# Reading a binding face on a HIT domain-containing protein

Target, a HIT domain-containing protein from Bacteria: MKDCLFCKIVNKEIPSNFLYENENVVAFLDIQPNNPGHTLIVPKEHSRNIFDIKESTLRELIVGVKKMAKAVKGGVEADGINIAMNNEPAAGQLVFHAHIHIIPRFSDDGYKHWPHKLYKEGEASIVAEKIKAQL
Starting binder, the first lead: SNLLEFKRGDVTVYVVVDEENGPLVTIPPEKGGIAIIPPPDDMQEAYDKAKKENPDASSSEIAELIREDVEEIVETDEFEEFLENVLSRQ

Predicted complex (target, then binder):
Amino acid sequence: MKDCLFCKIVNKEIPSNFLYENENVVAFLDIQPNNPGHTLIVPKEHSRNIFDIKESTLRELIVGVKKMAKAVKGGVEADGINIAMNNEPAAGQLVFHAHIHIIPRFSDDGYKHWPHKLYKEGEASIVAEKIKAQL
Amino acid sequence: SNLLEFKRGDVTVYVVVDEENGPLVTIPPEKGGIAIIPPPDDMQEAYDKAKKENPDASSSEIAELIREDVEEIVETDEFEEFLENVLSRQ
């Protein structure tokens, strides 16, 4: 969809300086970062998110993620890296163009994992069968 | 075009009108990195009104319908404070 913000960034309709660019992806800093070095990597081909991205594009995207995660970790001397893709508004997707967050983590950064929940007896097996039925 | 461009001092503010997202604000800093900013409430309201009154309009048509409202919004002191908060968080 050529109307979206990331399509305009990819097509350089908005002036942009990329950390990395190849034939398939671009990467740039998110300047509202969770931690210093928070990077977005974005495929040039438009798709909404994980549910409609073409498999060949997805392969190039994940290879780019590997390259960028190493560079980001080394560049900001992070202790760890989160790789996150938010798919749909309920999961925090703001821009409807597939993109992956590369988030540096530091031992003392204060961020917490999502709260845990528990299954009732037998419930996990039922959930698993429902998921398998969708494959 | 569904891309609106406004100069505010040394900064250029871009507003992209997208059918799924509505308006999104971005400010590409000179040294790399991109701020992607949800619209302020009055900008979202301008878009919602234009879209409600013109349900079949394209993103480019909506962008033109709200251009003057968006320009007025980006010129306010409130928008300047909004930008400073976004940019100071880096």

Every structure and every verdict below is computed: binding is judged from modelled complexes and the scores given to their interfaces, and nothing here has been measured.

## The loop at Glu20 and the first strand

Problem. Glu20 sits in a binder loop, and Pro38 in another loop just past strand 4. What happens when both change, as Glu20→Pro/Pro38→Asp?

Solution. The variant is less likely to bind, by the model, so the starting design stays the current lead. In that lead, Glu20 forms a salt bridge with the target's Arg48 and rests against its Phe96, while Pro38 touches the target's Leu94. The variant's own placement is too uncertain to read new contacts from. A likely reason is charge: proline has none to offer Arg48. The pair was changed together, so the blame can't be divided.

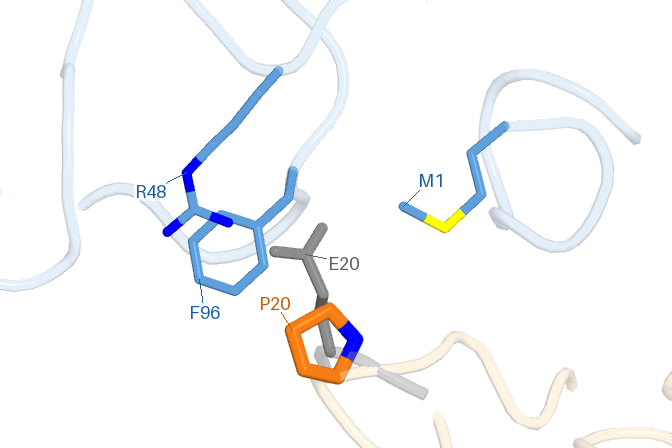
Glu20→Pro, laid onto the earlier design's pose, with the old side chain gray, the new one orange and the target's Met1, Arg48 and Phe96 blue. Dashes in these pictures mark polar contacts in a single prediction; a bond that most other predictions lack is treated as absent in the text.

Problem. Leu3 lies on strand 1 of the binder. Does a longer, more flexible nonpolar side chain serve as well there, as in Leu3→Met?

Solution. The model sees practically no difference, and the current lead keeps its leucine. Leu3 touches the target's Lys8, Glu13 and Ile14; Met3 keeps Lys8 and Ile14 but lets go of Glu13. Elsewhere, the binder's Asn21 loses a side-chain hydrogen bond to the backbone of the target's Leu94. Perhaps the two residues are close to interchangeable because both are nonpolar and similar in size.

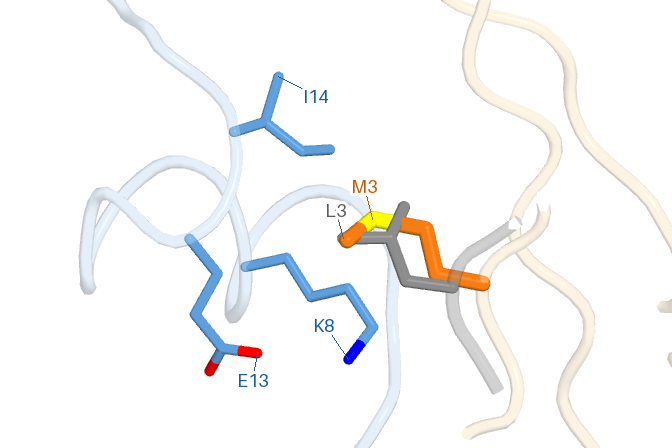
Leu3→Met, with the target's Lys8, Glu13 and Ile14.

## The middle of the sheet: strands 2 and 4

Problem. Val16 is on strand 2, and Gly32 is in the loop before strand 4. What does the interface make of Val16→Met/Gly32→Asn?

Solution. This variant comes out far behind in the prediction, and the current lead is unchanged. Val16 packs against the target's Leu5 and Lys8, whereas Gly32 only grazes its Asn17. The model can't settle the variant into a dependable position, so its contacts stay unknown. Both new side chains are larger than the old ones, and crowding is a reasonable suspicion, though not one the model can confirm.

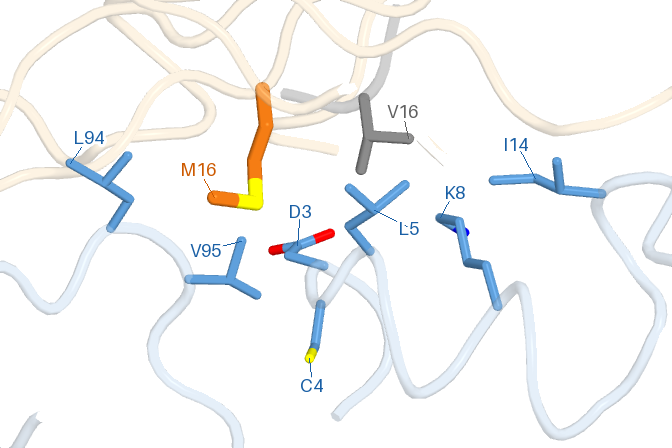
Val16→Met, with the target's Asp3, Cys4, Leu5, Lys8, Ile14, Leu94 and Val95.

Problem. Suppose strand 2 receives an aromatic ring while strand 4 swaps one branched nonpolar residue for another: Val16→Phe/Ile34→Leu. Does the sheet accept the pair?

Solution. It underperforms in silico by a wide margin, and the current lead stands. Ile34 begins with contacts to the target's Ile9 and Phe28, plus backbone-to-backbone hydrogen bonds with Leu29 and Ile31. Val16 has its contacts with Leu5 and Lys8. Again no reliable placement emerges. Phenylalanine is much bulkier than valine, which may be the trouble, but this variant alone can't clear or convict Leu34.

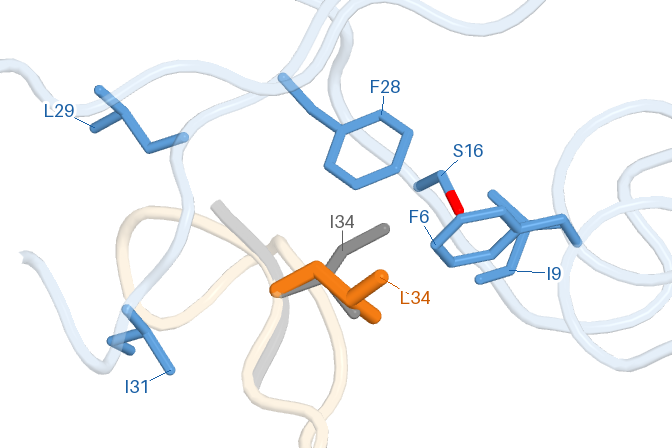
Ile34→Leu, with the target's Phe6, Ile9, Ser16, Phe28, Leu29 and Ile31.

## The edge of strand 3, and the last helix

Problem. Pro28 is on strand 3, and Val86 is on helix 3. What follows from Pro28→Arg/Val86→Ile?

Solution. The variant outperforms the current lead in silico and replaces it. Pro28 had touched the target's Ile14 and Pro15; Arg28 keeps Pro15 and adds a side-chain hydrogen bond to that residue's backbone. Ile86 keeps Val86's contact with the target's Gln32 and also reaches Ile31. The binder's Gln90 gains a hydrogen bond to the backbone of Ile31. There are costs: Tyr14 loses Pro15, Asp18 loses Cys4 and Thr26 loses Leu5. Arginine's ability to hydrogen-bond, which proline's side chain lacks, plausibly helps, but the two changes share the credit.

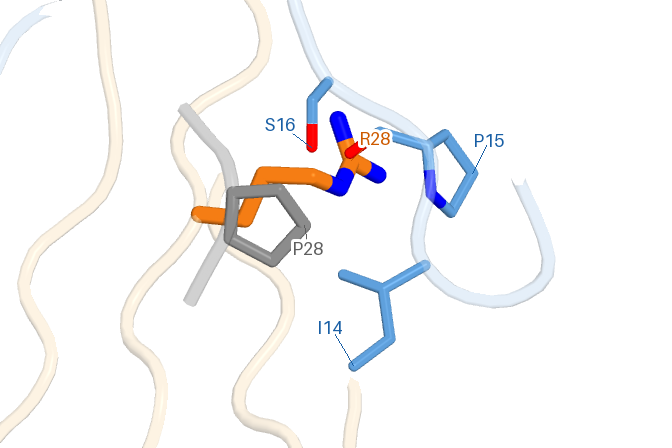
Pro28→Arg, with the target's Ile14, Pro15 and Ser16.

Problem. Tyr14 is on strand 2 and Ile27 on strand 3. Can an aromatic residue be given up at one place and introduced at the other, as Tyr14→Ile/Ile27→Trp?

Solution. The pair is expected to reduce affinity greatly, so the current lead remains. There, Tyr14 rests on the target's Ile14, and Ile27 makes only slight contact with Ile31. The variant has no trustworthy modelled position. Tryptophan's bulk could be hard to fit at 27, but the loss of Tyr14 could matter just as much.

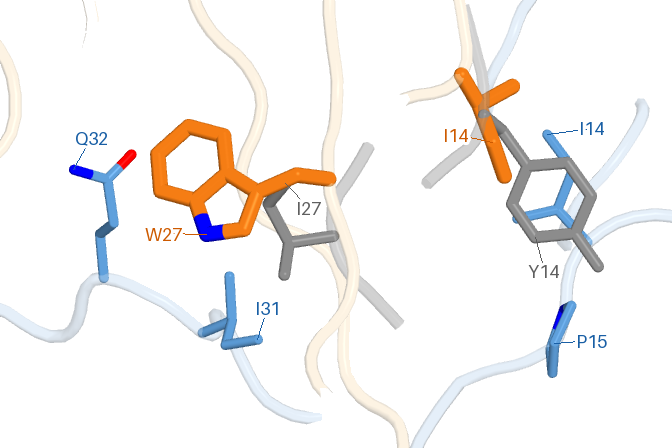
Tyr14→Ile/Ile27→Trp, with the target's Ile14, Pro15, Ile31 and Gln32.

Problem. Now put positive charge on strand 1 and in the loop after strand 3: Leu3→Lys/Glu30→Arg. How does the target respond?

Solution. The variant is far less likely to bind, by the model, and the current lead carries on. Leu3 touches the target's Lys8 and Ile14, and Glu30 uses its backbone, not its side chain, to hydrogen-bond with Asn17. No firm placement exists for the variant. One likely problem is that Lys3 would bring a positive charge towards the target's Lys8; the part played by Arg30 is unresolved.

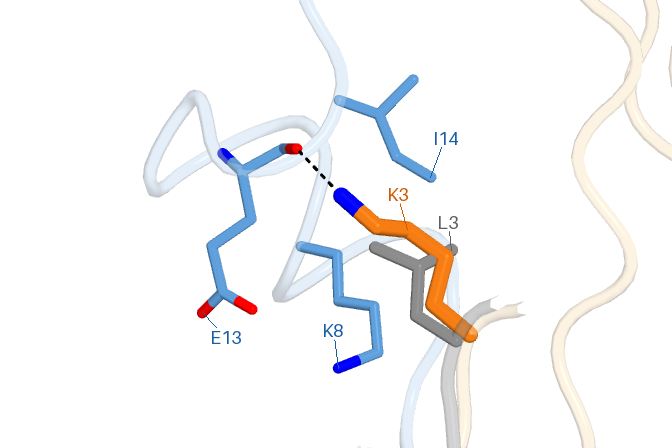
Leu3→Lys, with the target's Lys8, Glu13 and Ile14.

## Helix 2, the tail and strand 4

Problem. Ser60 is on helix 2 and Ser88 in the tail loop, and neither has a steady contact with the target. Can Ser60→Asp/Ser88→Gly matter at all?

Solution. It comes out ahead in the prediction and becomes the current lead. The contacts don't explain why. Asp60 ends up near the target's Asp3, a pairing of like charges that should help nobody, and Gly88 still touches nothing steadily. Leu3 regains Glu13, while Gln90 loses its hydrogen bond and its packing at Ile31.

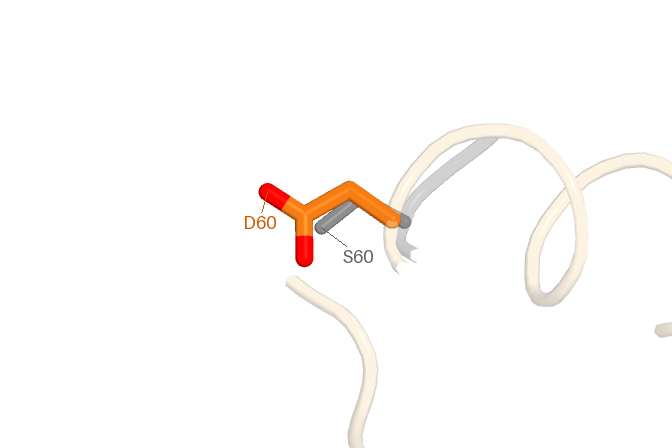
Ser60→Asp, where no target residue is close enough to be drawn.

Problem. Strand 4 returns, this time with one change by itself: Ile34→Leu. What does it do without a partner?

Solution. It is expected to enhance affinity, and the variant is the new current lead. Leu34 keeps every listed contact of Ile34: the target's Ile9 and Phe28, and the backbone hydrogen bonds with Leu29 and Ile31. Only Leu3's touch on Glu13 disappears. The gain may come from a slightly better fit of a similar nonpolar shape, but the contact list doesn't show it. The result also makes Phe16 the likelier culprit in the earlier pair, with the caution that the surrounding design has since changed.

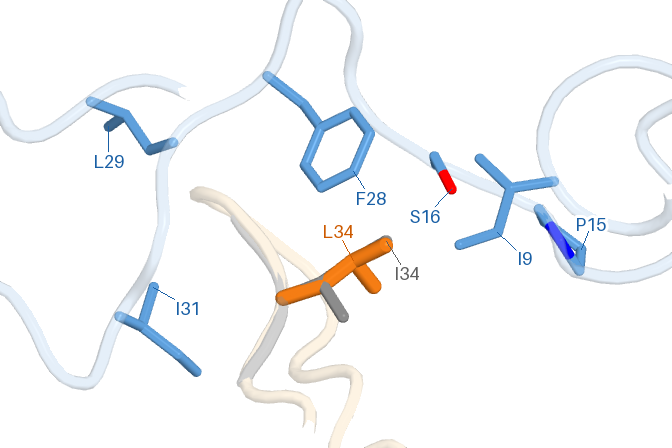
Ile34→Leu, with the target's Ile9, Pro15, Ser16, Phe28, Leu29 and Ile31.

## Strands 2 and 3 against Leu5

Problem. Would a side chain able to hydrogen-bond improve strand 2? Consider Val16→His, joined by Asn85→Asp on helix 3.

Solution. The variant falls behind in the prediction, and the current lead holds. His16 does gain side-chain hydrogen bonds to the backbone of the target's Asp3 and Leu5. It still packs on Leu5 but gives up Lys8, and the binder's Leu24 loses Leu5. Residue 85 has no steady target contact before or after. The new polar bonds seemingly don't repay the disturbed nonpolar packing.

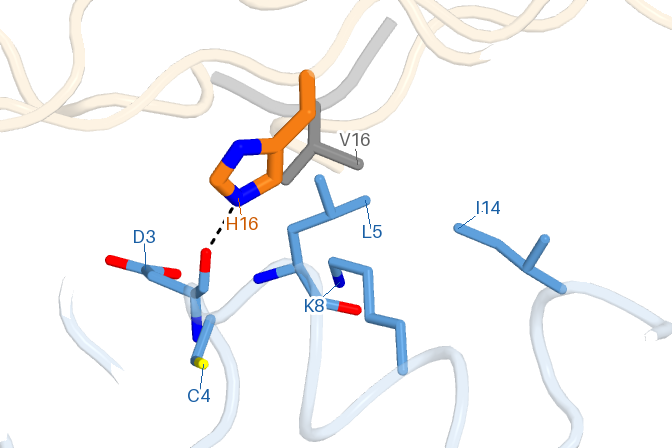
Val16→His, with the target's Asp3, Cys4, Leu5, Lys8 and Ile14.

Problem. Two nonpolar residues on strand 3 change shape, Leu24→Val/Ile27→Leu. Does staying nonpolar suffice?

Solution. Not here: the variant underperforms in silico by a large margin, leaving the current lead in place. Leu24 packs on the target's Leu5 and Leu94, but Val24 merely skims Leu5 and Val95. Position 27 has only a faint touch on Ile31 either way. Asp18 gains Cys4, Asn21 gains a hydrogen bond to the backbone of Phe96, and Asp60 moves out of Asp3's reach, yet Glu30 loses its backbone bond to Asn17. Valine's smaller size probably leaves Leu5 and Leu94 poorly covered.

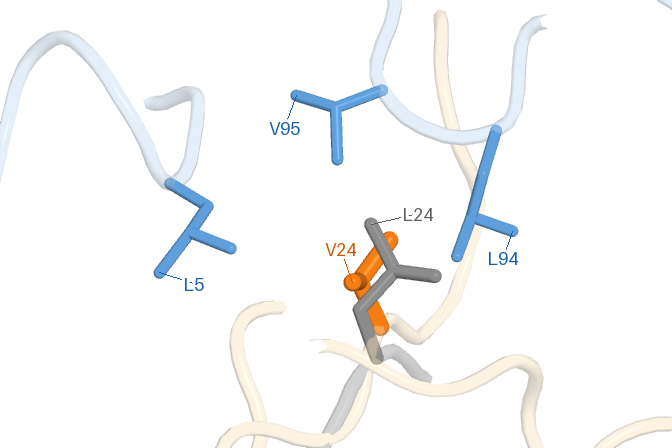
Leu24→Val, with the target's Leu5, Leu94 and Val95.

Problem. Thr26 is also on strand 3, while Glu84 is on helix 3. What comes of Thr26→Val/Glu84→Arg?

Solution. The variant is more likely to bind, by the model, and takes over as the current lead. Thr26 only brushes the target's Leu5; Val26 packs on both Leu5 and Ile14. Residue 84 has no steady target contact in either form. Trading a polar group for a nonpolar one beside nonpolar neighbours is a sensible explanation, though Arg84 was never tested apart.

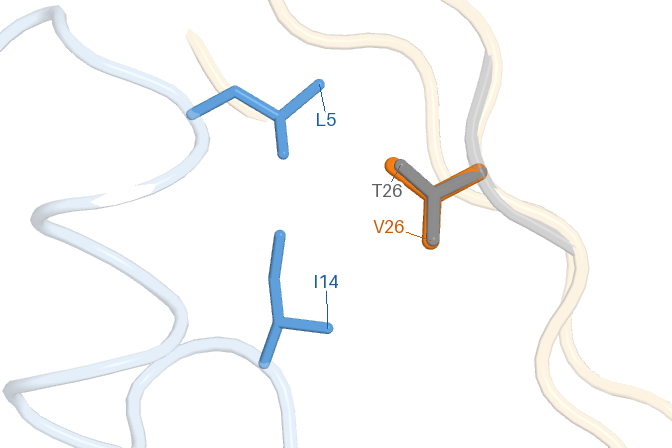
Thr26→Val, with the target's Leu5 and Ile14.

Problem. Histidine comes back to strand 2 in this newer design, now with a change on strand 3: Val16→His/Pro29→Asp. Is the answer any different?

Solution. It is still expected to reduce affinity, so the current lead keeps Val16 and Pro29. His16 hydrogen-bonds to the backbone of the target's Asp3 and Leu5 and to Lys8, and touches Cys4, Leu5 and Lys8. Asp29 retains Pro29's contact with Ile31. Gly32 gains a backbone bond with Asn17, and Leu34 gains Ser16. Against that, Leu24 loses Leu5, Val26 loses Ile14 and Glu30 loses Asn17. As before, added polar contacts appear a poor exchange for nonpolar ones.

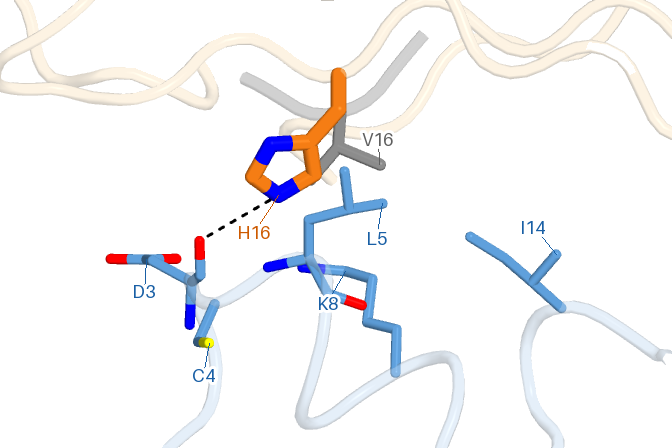
Val16→His, with the target's Asp3, Cys4, Leu5, Lys8 and Ile14.

## Helices 1 and 3

Problem. Lys49 is on helix 1 and Asp77 on helix 3. What should we expect of Lys49→Arg/Asp77→Pro?

Solution. The prediction barely moves, and the current lead is retained. Neither residue has a steady target contact before or after the change, which fits the flat result.

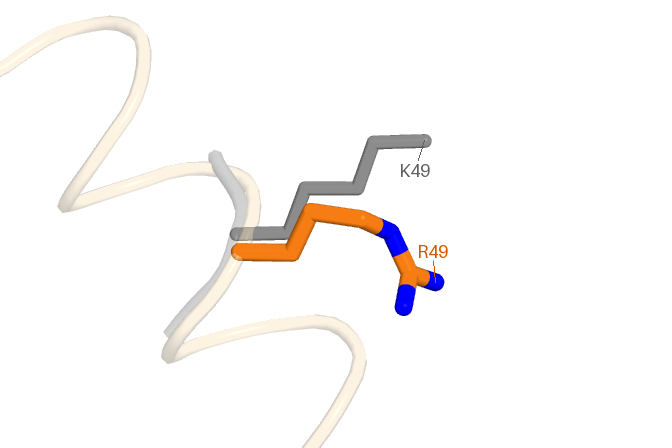
Lys49→Arg, where no target residue is close enough to be drawn.

## Arg28 and its neighbours on strands 3 and 4

Problem. Strand 3 can be made more nonpolar with Pro23→Ile/Arg28→Ile. Does that suit the target?

Solution. The variant lands far behind in the prediction, and the current lead survives. Arg28's hydrogen bond to the backbone of the target's Pro15 is gone, and Ile28 just grazes Ile14 and Pro15. Residue 23 touches nothing steadily in either form. Further off, Glu20 loses both Arg48 and Phe96, and Val16 loses Lys8; Ile36 gains Val95. Isoleucine can't replace arginine's side-chain hydrogen bond, a probable part of the loss.

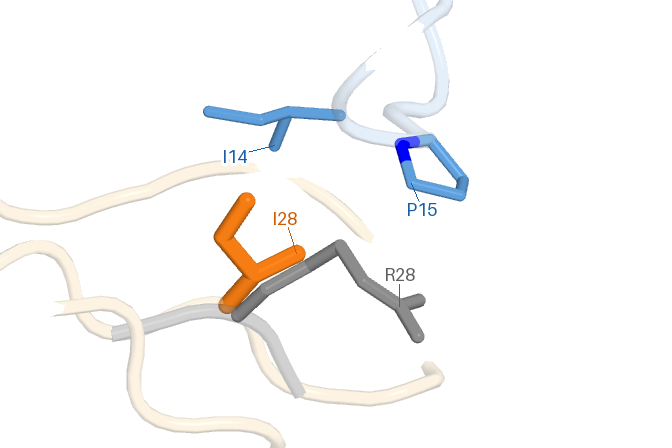
Arg28→Ile, with the target's Ile14 and Pro15.

Problem. And if leucine is used on both strands, as Arg28→Leu/Ile36→Leu?

Solution. This too is much less likely to bind, by the model, and the current lead is kept. Leu28 only skims Ile14, Pro15 and Ser16, without arginine's hydrogen bond. Ile36 had packed on the target's Leu5, Phe6 and Phe28; Leu36 turns up against Leu94 and Val95 instead. Val16 loses Lys8, Leu24 loses Leu5 and Val26 loses Ile14. Similar greasiness evidently doesn't guarantee similar contacts, but the two changes can't be weighed separately.

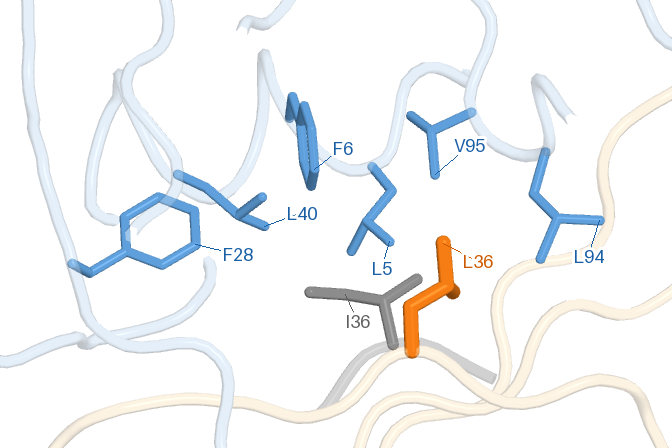
Ile36→Leu, with the target's Leu5, Phe6, Phe28, Leu40, Leu94 and Val95.

The best design overall is therefore the lead set by Thr26→Val/Glu84→Arg, which is predicted to bind far better than the start. It also carries Pro28→Arg, Val86→Ile, Ser60→Asp, Ser88→Gly and Ile34→Leu.

Final binder: SNLLEFKRGDVTVYVVVDEENGPLVVIRPEKGGLAIIPPPDDMQEAYDKAKKENPDASSDEIAELIREDVEEIVETDEFEEFLRNILGRQ

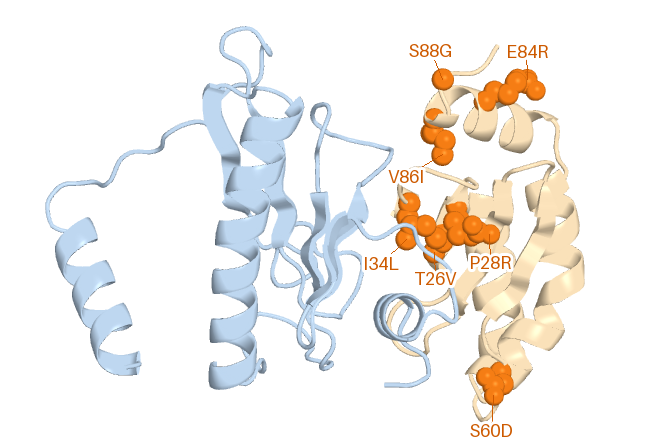
The whole final complex, with the target pale blue, the binder pale orange and the side chains that differ from the start shown as orange spheres.

## What this target wants from a binder

The predictions favor a nonpolar sheet against the target's Leu5, Ile9, Ile14 and Phe28. Binder position 16 is best left as valine: methionine, phenylalanine and histidine, all bulkier, each fell behind, though always with a partner change. Position 24 favors leucine over the smaller valine, and position 26 favors valine over threonine, with the same reservation. At 34, leucine is supported by a test of its own. At 36, isoleucine reaches Leu5, Phe6 and Phe28, and leucine did not.

Around that sheet, specific partners matter. Position 3 suits a nonpolar side chain, leucine or methionine; lysine, near the target's Lys8, looks unwise. Position 28 favors arginine, which can bond to Pro15's backbone, over proline, isoleucine or leucine, though never tested alone. Position 20 favors a negative charge facing Arg48. Tyr14 is best kept until a cleaner test says otherwise.

What to avoid, then, is extra bulk at 16, lost coverage at 24, and polar bonds bought with nonpolar packing. Be modest about the rest: the gain that came with Asp60 and Gly88 has no explanation in the contacts.